Student: Which surface of the target, a Trm112p-like protein from Verrucomicrobiota, does this 85-residue minibinder cover?

The target is: MDLHWINDFLPTFRCPHTHQPLRWAEAEDLQRHGRAADEQALVNQDGSRFYPIDNGIPVLLPQES

The starting binder is: SVELNRLLAELERGIRATARVPDAEFQRKLRPVRRFLRFAKRLRDENLPTMSPQKLASFILITRIIIAFHQRELARAKRRLGLHQ

Structure prediction before any mutation:
């Protein structure tokens, strides 16, 4: 799936929990959240919130805990 | 989804209505909005019947964010052109 459109709007997206900007998850973020090292996903600035990409769509809605 | 279809139609009308705005920065910003619309229409057509409620809600939210982005960039373009008011 082409994720190019996500890069176009990354500066516009905000974390639904913290309202901070989002960024691509790095290796440390993936490890912190128990994810595969090659997964593409978004995190907030400090990496505390994790948003997977499901078939080209970032899942930006908070999960109920 | 009625809501997703409504939002994508709204975005498409907005893009068409602003296609000839004579502002270079706005036209640069319009390109990624067009790219999203093409992606979004393809994703809807290929996946909507099987899309989870959570994924659909995220798709709707994202589409609203991009509609708002387009409106903000248009407002900025109008200010640069002296058309605001």
């Amino acid at each position: 799936m082409d994720l190019h459109w996500i890069n176009d709007f990354l500066p516009t997206f905000r974390c639904p929990h913290t309202h901070q900007p989002l960024r691509w998850a790095e290796a440390e973020d993936l490890q912190r959240h128990g994810r595969a090292a090659d997964e593409q996903a978004l995190v907030n600035q400090d990496g505390s919130r994790f948003y997977p990409i499901d078939n080209g769509i970032p899942v930006l809605l908070p999960q109920e805990s | 989804s009625v809501e997703l279809n409504r939002l994508l139609a709204e975005l498409e009308r907005g893009i068409r209505a602003t296609a000839r705005v004579p502002d270079a920065e706005f036209q640069r910003k319009l390109r990624p909005v067009r790219r999203f619309l093409r992606f979004a229409k393809r994703l809807r057509d290929e996946n909507l019947p099987t899309m989870s409620p959570q994924k659909l809600a995220s798709f709707i939210l994202i589409t609203r964010i991009i509609i708002a982005f387009h409106q903000r960039e248009l407002a900025r373009a109008k200010r640069r052109l002296g058309l605001h008011q």

Tutor: Its second and third helices cover a target helix bearing Trp5, Asp8 and Phe9, and a largely hydrophobic loop from Asp54 to Leu61. Every structure and effect here is computed, not measured. Each mutant alters the template, meaning the best binder so far, and is compared with it.

Student: Is predicted binding increased, decreased or unchanged by Leu61Asp?

Tutor: Unchanged. The binder's Leu61, on helix 3, only grazes target Leu60, as does aspartate. Such a marginal position seems to tolerate a charge. The template keeps leucine.

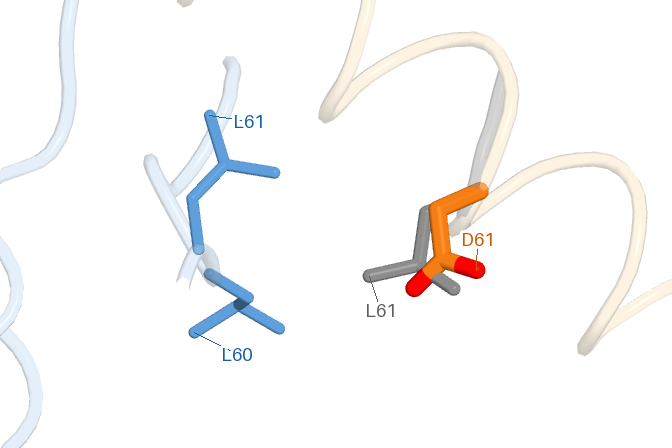
Leu61Asp beside target Leu60 and Leu61, with the old side chain gray, the new one orange and target residues blue. Only one of the repeated predictions is pictured each time, with dashes for its possible hydrogen bonds; the text follows the consensus of the predictions, so the two can differ.

Student: Is Pro32Met likely to strengthen binding?

Tutor: Yes, it is predicted to, and this becomes the template. Both residues rest against target Asp8 and Phe9. Methionine may fit them more closely, or suit helix 2 better than proline, which lacks a backbone hydrogen-bond donor.

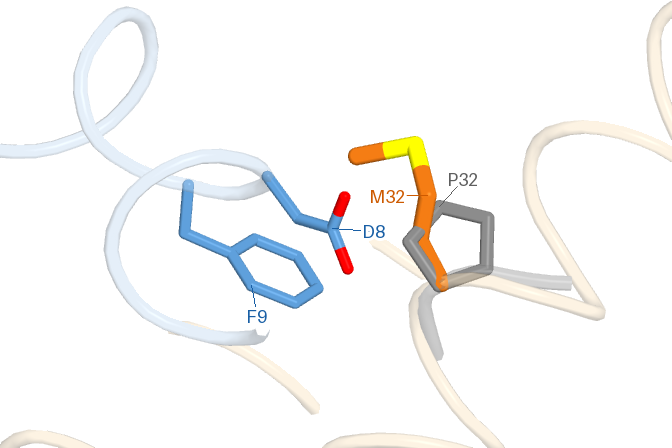
Pro32Met with target Asp8 and Phe9.

Student: Does Arg42Lys/Ile66Arg strengthen binding?

Tutor: No, predicted binding gets far weaker. Lysine gives up Arg42's faint contact with target Met1 and Asp2. On helix 3, Ile66 meets target Trp5 and Phe9, while arginine keeps only Phe9, and the binder's Ile62 and Ile65 lose contacts too. A charge in this aromatic patch is the likelier culprit, though neither substitution is isolated.

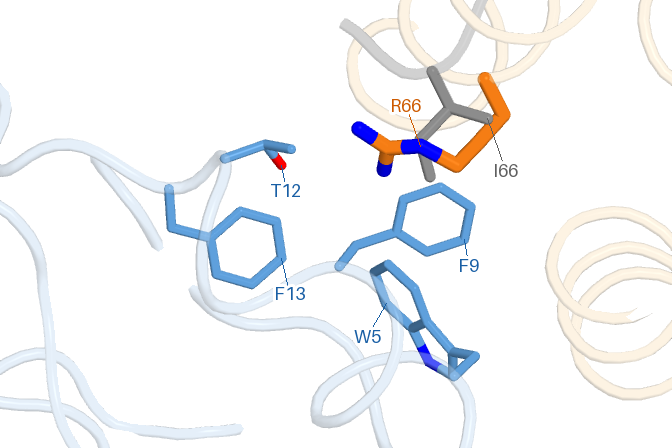
Ile66Arg with target Trp5, Phe9, Thr12 and Phe13.

Student: Is Phe36Leu/Arg72Gln worse at binding than the template?

Tutor: Yes, far worse in the prediction. Leucine keeps Phe36's partner, target Trp5, and adds Phe9, but the binder's Arg35 loses its salt bridge to target Asp8. Glutamine drops Arg72's slight contact with target Thr12. The smaller leucine may shift helix 2, but the two effects cannot be separated.

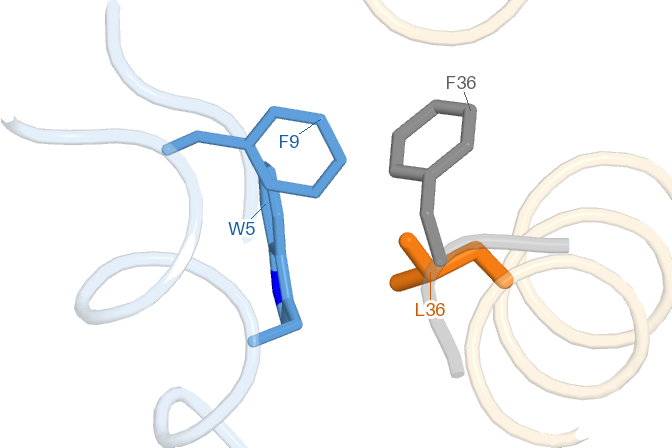
Phe36Leu with target Trp5 and Phe9.

Student: How would you classify Asn47Gln?

Tutor: Modelled binding is unchanged. Asn47, on helix 2, hydrogen-bonds to target Asn55, whereas the longer glutamine simply lies against it. New hydrogen bonds from binder Lys55 and Ser58 to the target backbone may compensate. The template stays as it is.

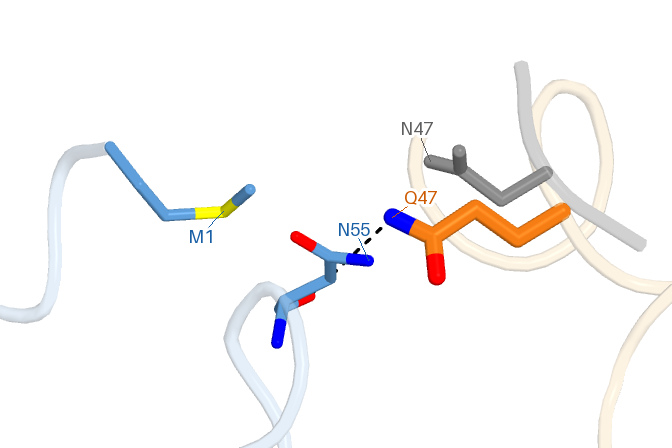
Asn47Gln with target Met1 and Asn55.

Student: Is Ser58Trp likely to tighten binding?

Tutor: No, it is expected to weaken it greatly. Ser58, on helix 3, hydrogen-bonds to the backbone of target Pro58 and Leu60. Tryptophan touches target Leu60 and Leu61 but makes neither bond, and its bulk probably pushes the loop away.

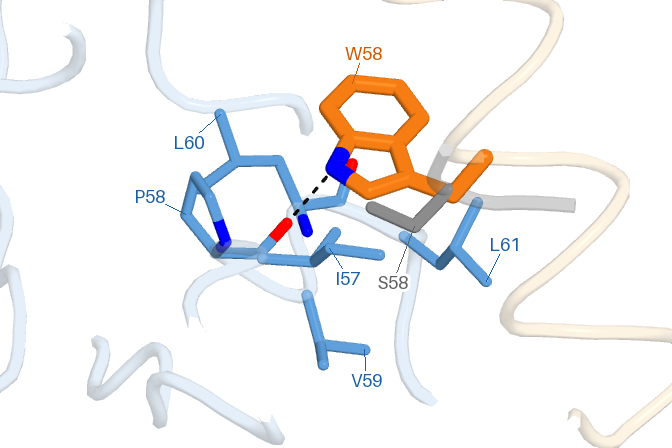
Ser58Trp with the target loop from Ile57 to Leu61.

Student: Does Phe36Ile strengthen binding?

Tutor: No, computed binding gets far weaker. Phe36 lies against target Trp5, and a branched aliphatic side chain may replace that ring poorly. The mutant cannot be placed reliably on the target, so its contacts are unknown.

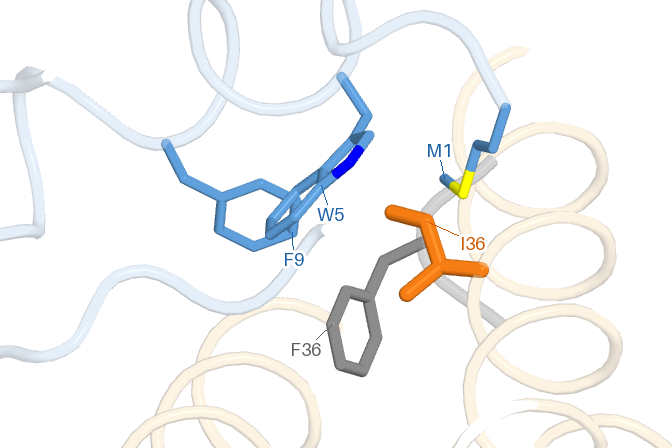
Phe36Ile with target Met1, Trp5 and Phe9.

Student: Is the Arg42Met mutant a worse binder than the template?

Tutor: No, it is predicted to be equivalent. Arg42, on helix 2, only brushes target Met1 and Asp2, and methionine finds no lasting partner. The charge seems to contribute little, though the template retains it.

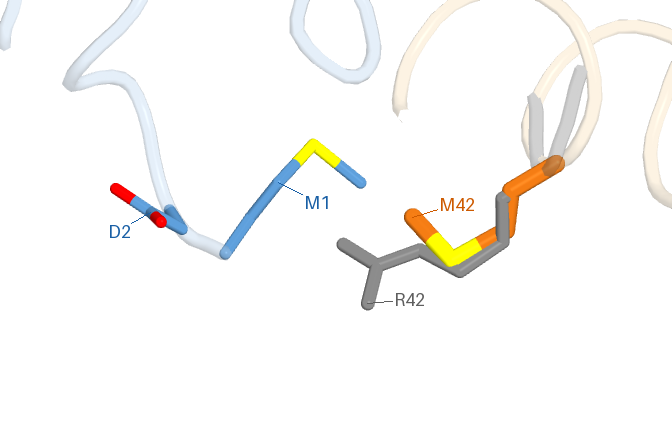
Arg42Met with target Met1 and Asp2.

Student: Does Arg35Met leave binding increased, decreased or unchanged?

Tutor: Decreased, by the prediction. Methionine preserves the contact with target His4 but cannot form arginine's salt bridge to target Asp8, which suggests that this charge on helix 2 matters.

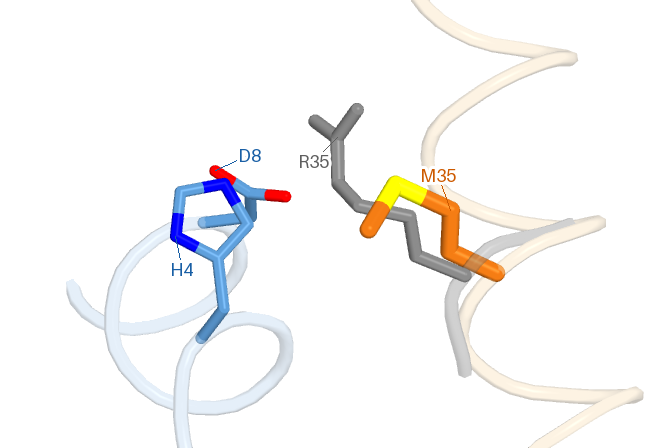
Arg35Met with target His4 and Asp8.

Student: Would Phe59Val be expected to strengthen binding?

Tutor: No, it is predicted to be neutral. Valine still reaches target Ile57 from helix 3, although binder Lys55 no longer does. A smaller hydrophobic group appears sufficient, but phenylalanine stays.

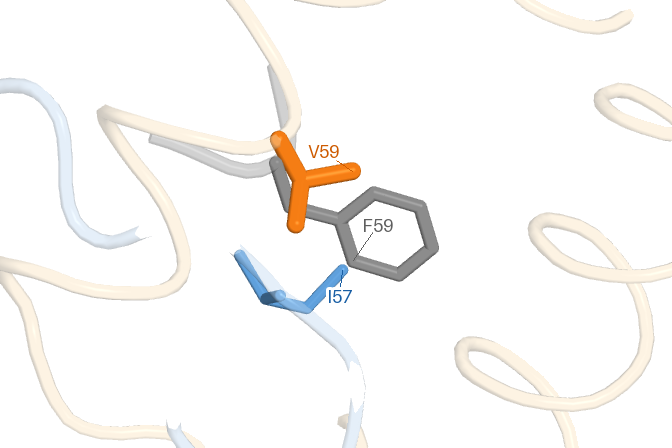
Phe59Val with target Ile57.

Student: Does Phe69Ile improve binding?

Tutor: No, modelled binding gets much weaker. Isoleucine retains target Phe9 and adds Thr12, yet distant binder residues suffer: Asn47 loses its hydrogen bond to target Asn55, and Gln54 leaves target Val59. The ring may help set the angle of helix 3.

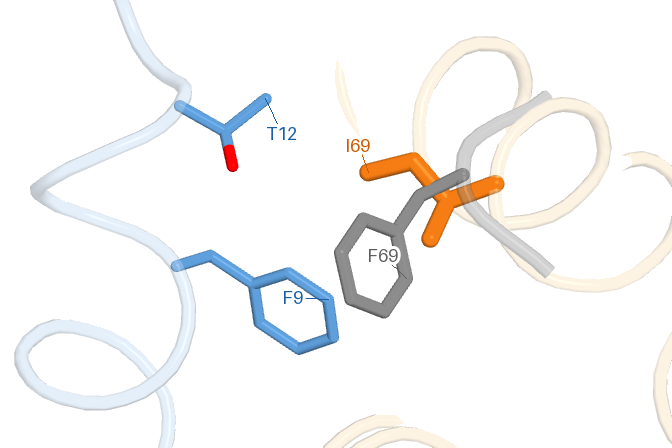
Phe69Ile with target Phe9 and Thr12.

Student: Is Met32Lys/Ala57Met worse at binding than the template?

Tutor: No, it is computed to be equivalent, and neither substitution is kept. Lysine's long stem lies on target Asp8 and Phe9, perhaps mimicking methionine. On helix 3, Ala57 sits against target Leu61, which the larger methionine only skims.

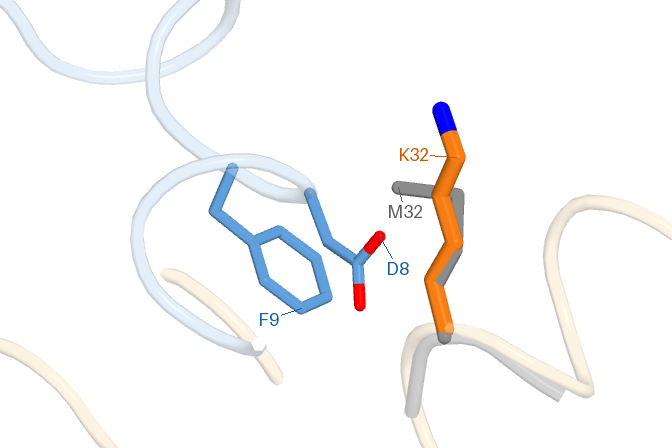
Met32Lys with target Asp8 and Phe9.

Student: How would you classify Phe36Tyr?

Tutor: Predicted binding is unchanged, so phenylalanine remains. Tyrosine also presents a ring to target Trp5. Set beside the isoleucine and leucine-containing mutants, this suggests that the position needs an aromatic side chain.

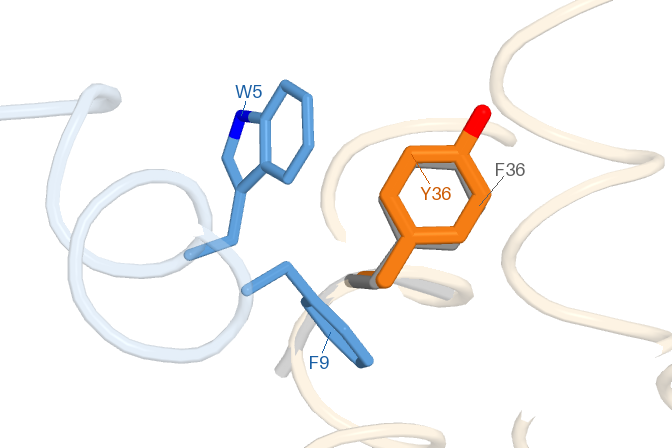
Phe36Tyr with target Trp5 and Phe9.

Student: Is Phe39Val likely to strengthen binding?

Tutor: Yes, that is the prediction, and it becomes the template. Phe39, on helix 2, touches target Met1, Trp5, Gly56 and Ile57, while valine keeps only Trp5. However, binder Leu43, Asn47 and Ser58 gain packing against target Gly56, Asn55 and Val59, respectively. Removing the ring may let the loop settle closer.

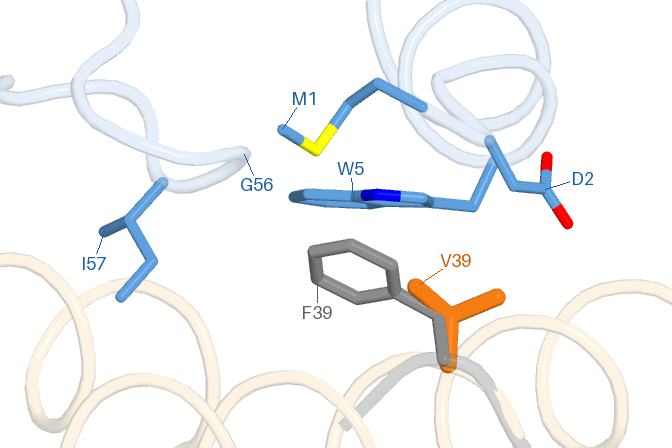
Phe39Val with target Met1, Asp2, Trp5, Gly56 and Ile57.

Student: Does Ile66Ala strengthen binding?

Tutor: No, computed binding gets weaker. Alanine still touches target Phe9, which loses binder Met32 as a partner and gains Phe36. A lone methyl group probably underfills the space that isoleucine occupies.

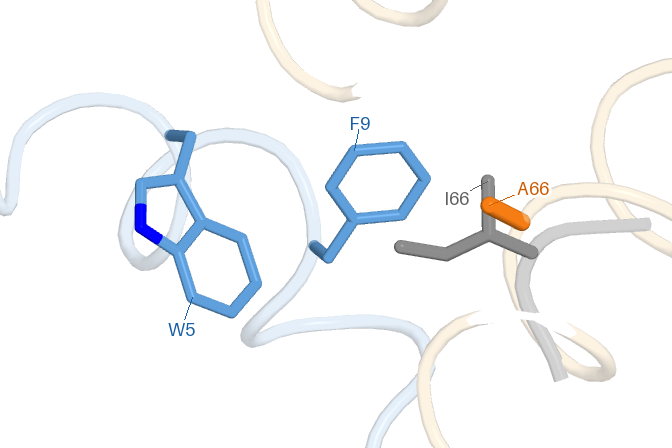
Ile66Ala with target Trp5 and Phe9.

Student: Is Asn47Gln/Gln54Ala worse than the template?

Tutor: No, it is predicted to bind better, and both substitutions join the template. Gln47 keeps the hydrogen bond to target Asn55's backbone but sheds asparagine's other contacts. On helix 3, position 54 trades target Val59 for Gln63, and binder Lys55 gains a hydrogen bond to target Asp54's backbone. Asn47Gln alone is neutral on an earlier template, which hints at alanine or the combination without settling it.

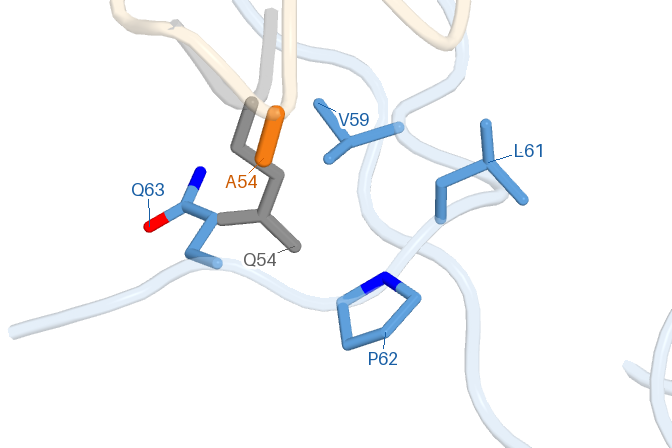
Gln54Ala with target Val59, Leu61, Pro62 and Gln63.

Student: Is binding increased, decreased or unchanged with Met32His/Gln47Tyr?

Tutor: Decreased, as modelled. Histidine still meets target Asp8 and Phe9. Tyrosine leans on target Asn55 without glutamine's hydrogen bond, and binder Lys55 loses its bond to target Asp54's backbone. Those losses could explain the decline, though histidine may contribute.

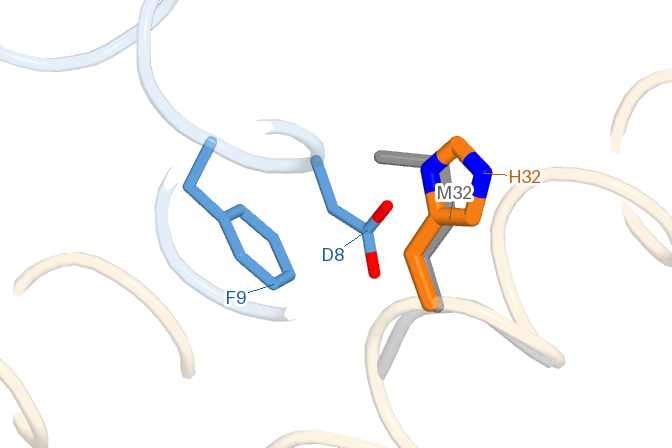
Met32His with target Asp8 and Phe9.

Student: Is Ile66Trp likely to strengthen binding?

Tutor: No, it is expected to weaken it sharply. Tryptophan keeps target Phe9 but exchanges Trp5 for Asp8. Binder Ile62 loses target Phe13, and binder Phe69 moves from target Phe9 to Thr12, so the large ring probably crowds its neighbours.

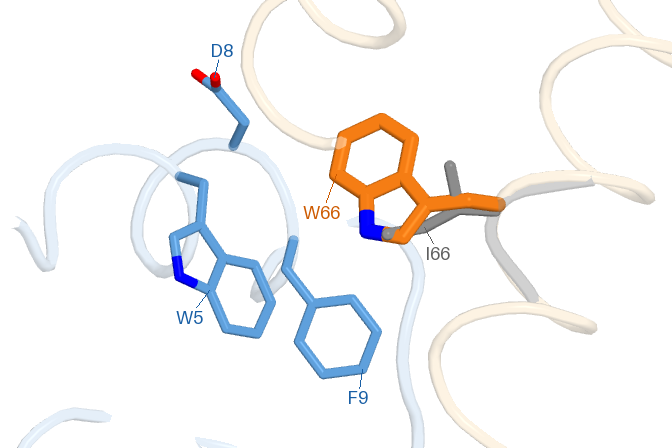
Ile66Trp with target Trp5, Asp8 and Phe9.

Student: Which design is best overall?

Tutor: The one carrying Pro32Met/Phe39Val/Asn47Gln/Gln54Ala. It is predicted to bind far better than the start, with a confidently modelled interface.

Its sequence is: SVELNRLLAELERGIRATARVPDAEFQRKLRMVRRFLRVAKRLRDEQLPTMSPAKLASFILITRIIIAFHQRELARAKRRLGLHQ

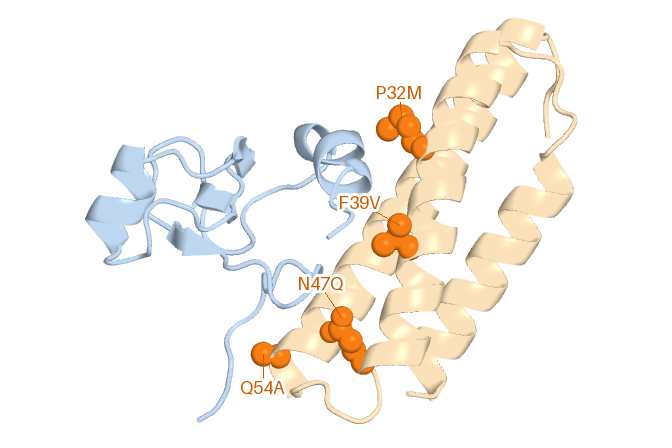
The final complex, with the target pale blue, the binder pale orange and side chains that differ from the start as orange spheres.

Student: What does this target want from a binder?

Tutor: The predictions favor a closely fitted hydrophobic face over target Trp5, Phe9 and Phe13. On the binder, that means phenylalanine or tyrosine at 36, phenylalanine at 69 and a medium-sized hydrophobic residue at 66, alongside Ile62 and Ile65, which are not varied. Arg35 supplies the positive charge for target Asp8, and methionine is preferred to proline at 32.

Along the target loop, they favor a binder that can reach the backbone: a small hydrogen-bonding serine at 58, a compact valine at 39, and Gln47 paired with Ala54. Binder positions 42, 59 and 61 appear more tolerant. The things to avoid are removing the rings at 36 or 69, neutralizing 35, adding bulk at 58, and making 66 tiny, oversized or, probably, charged.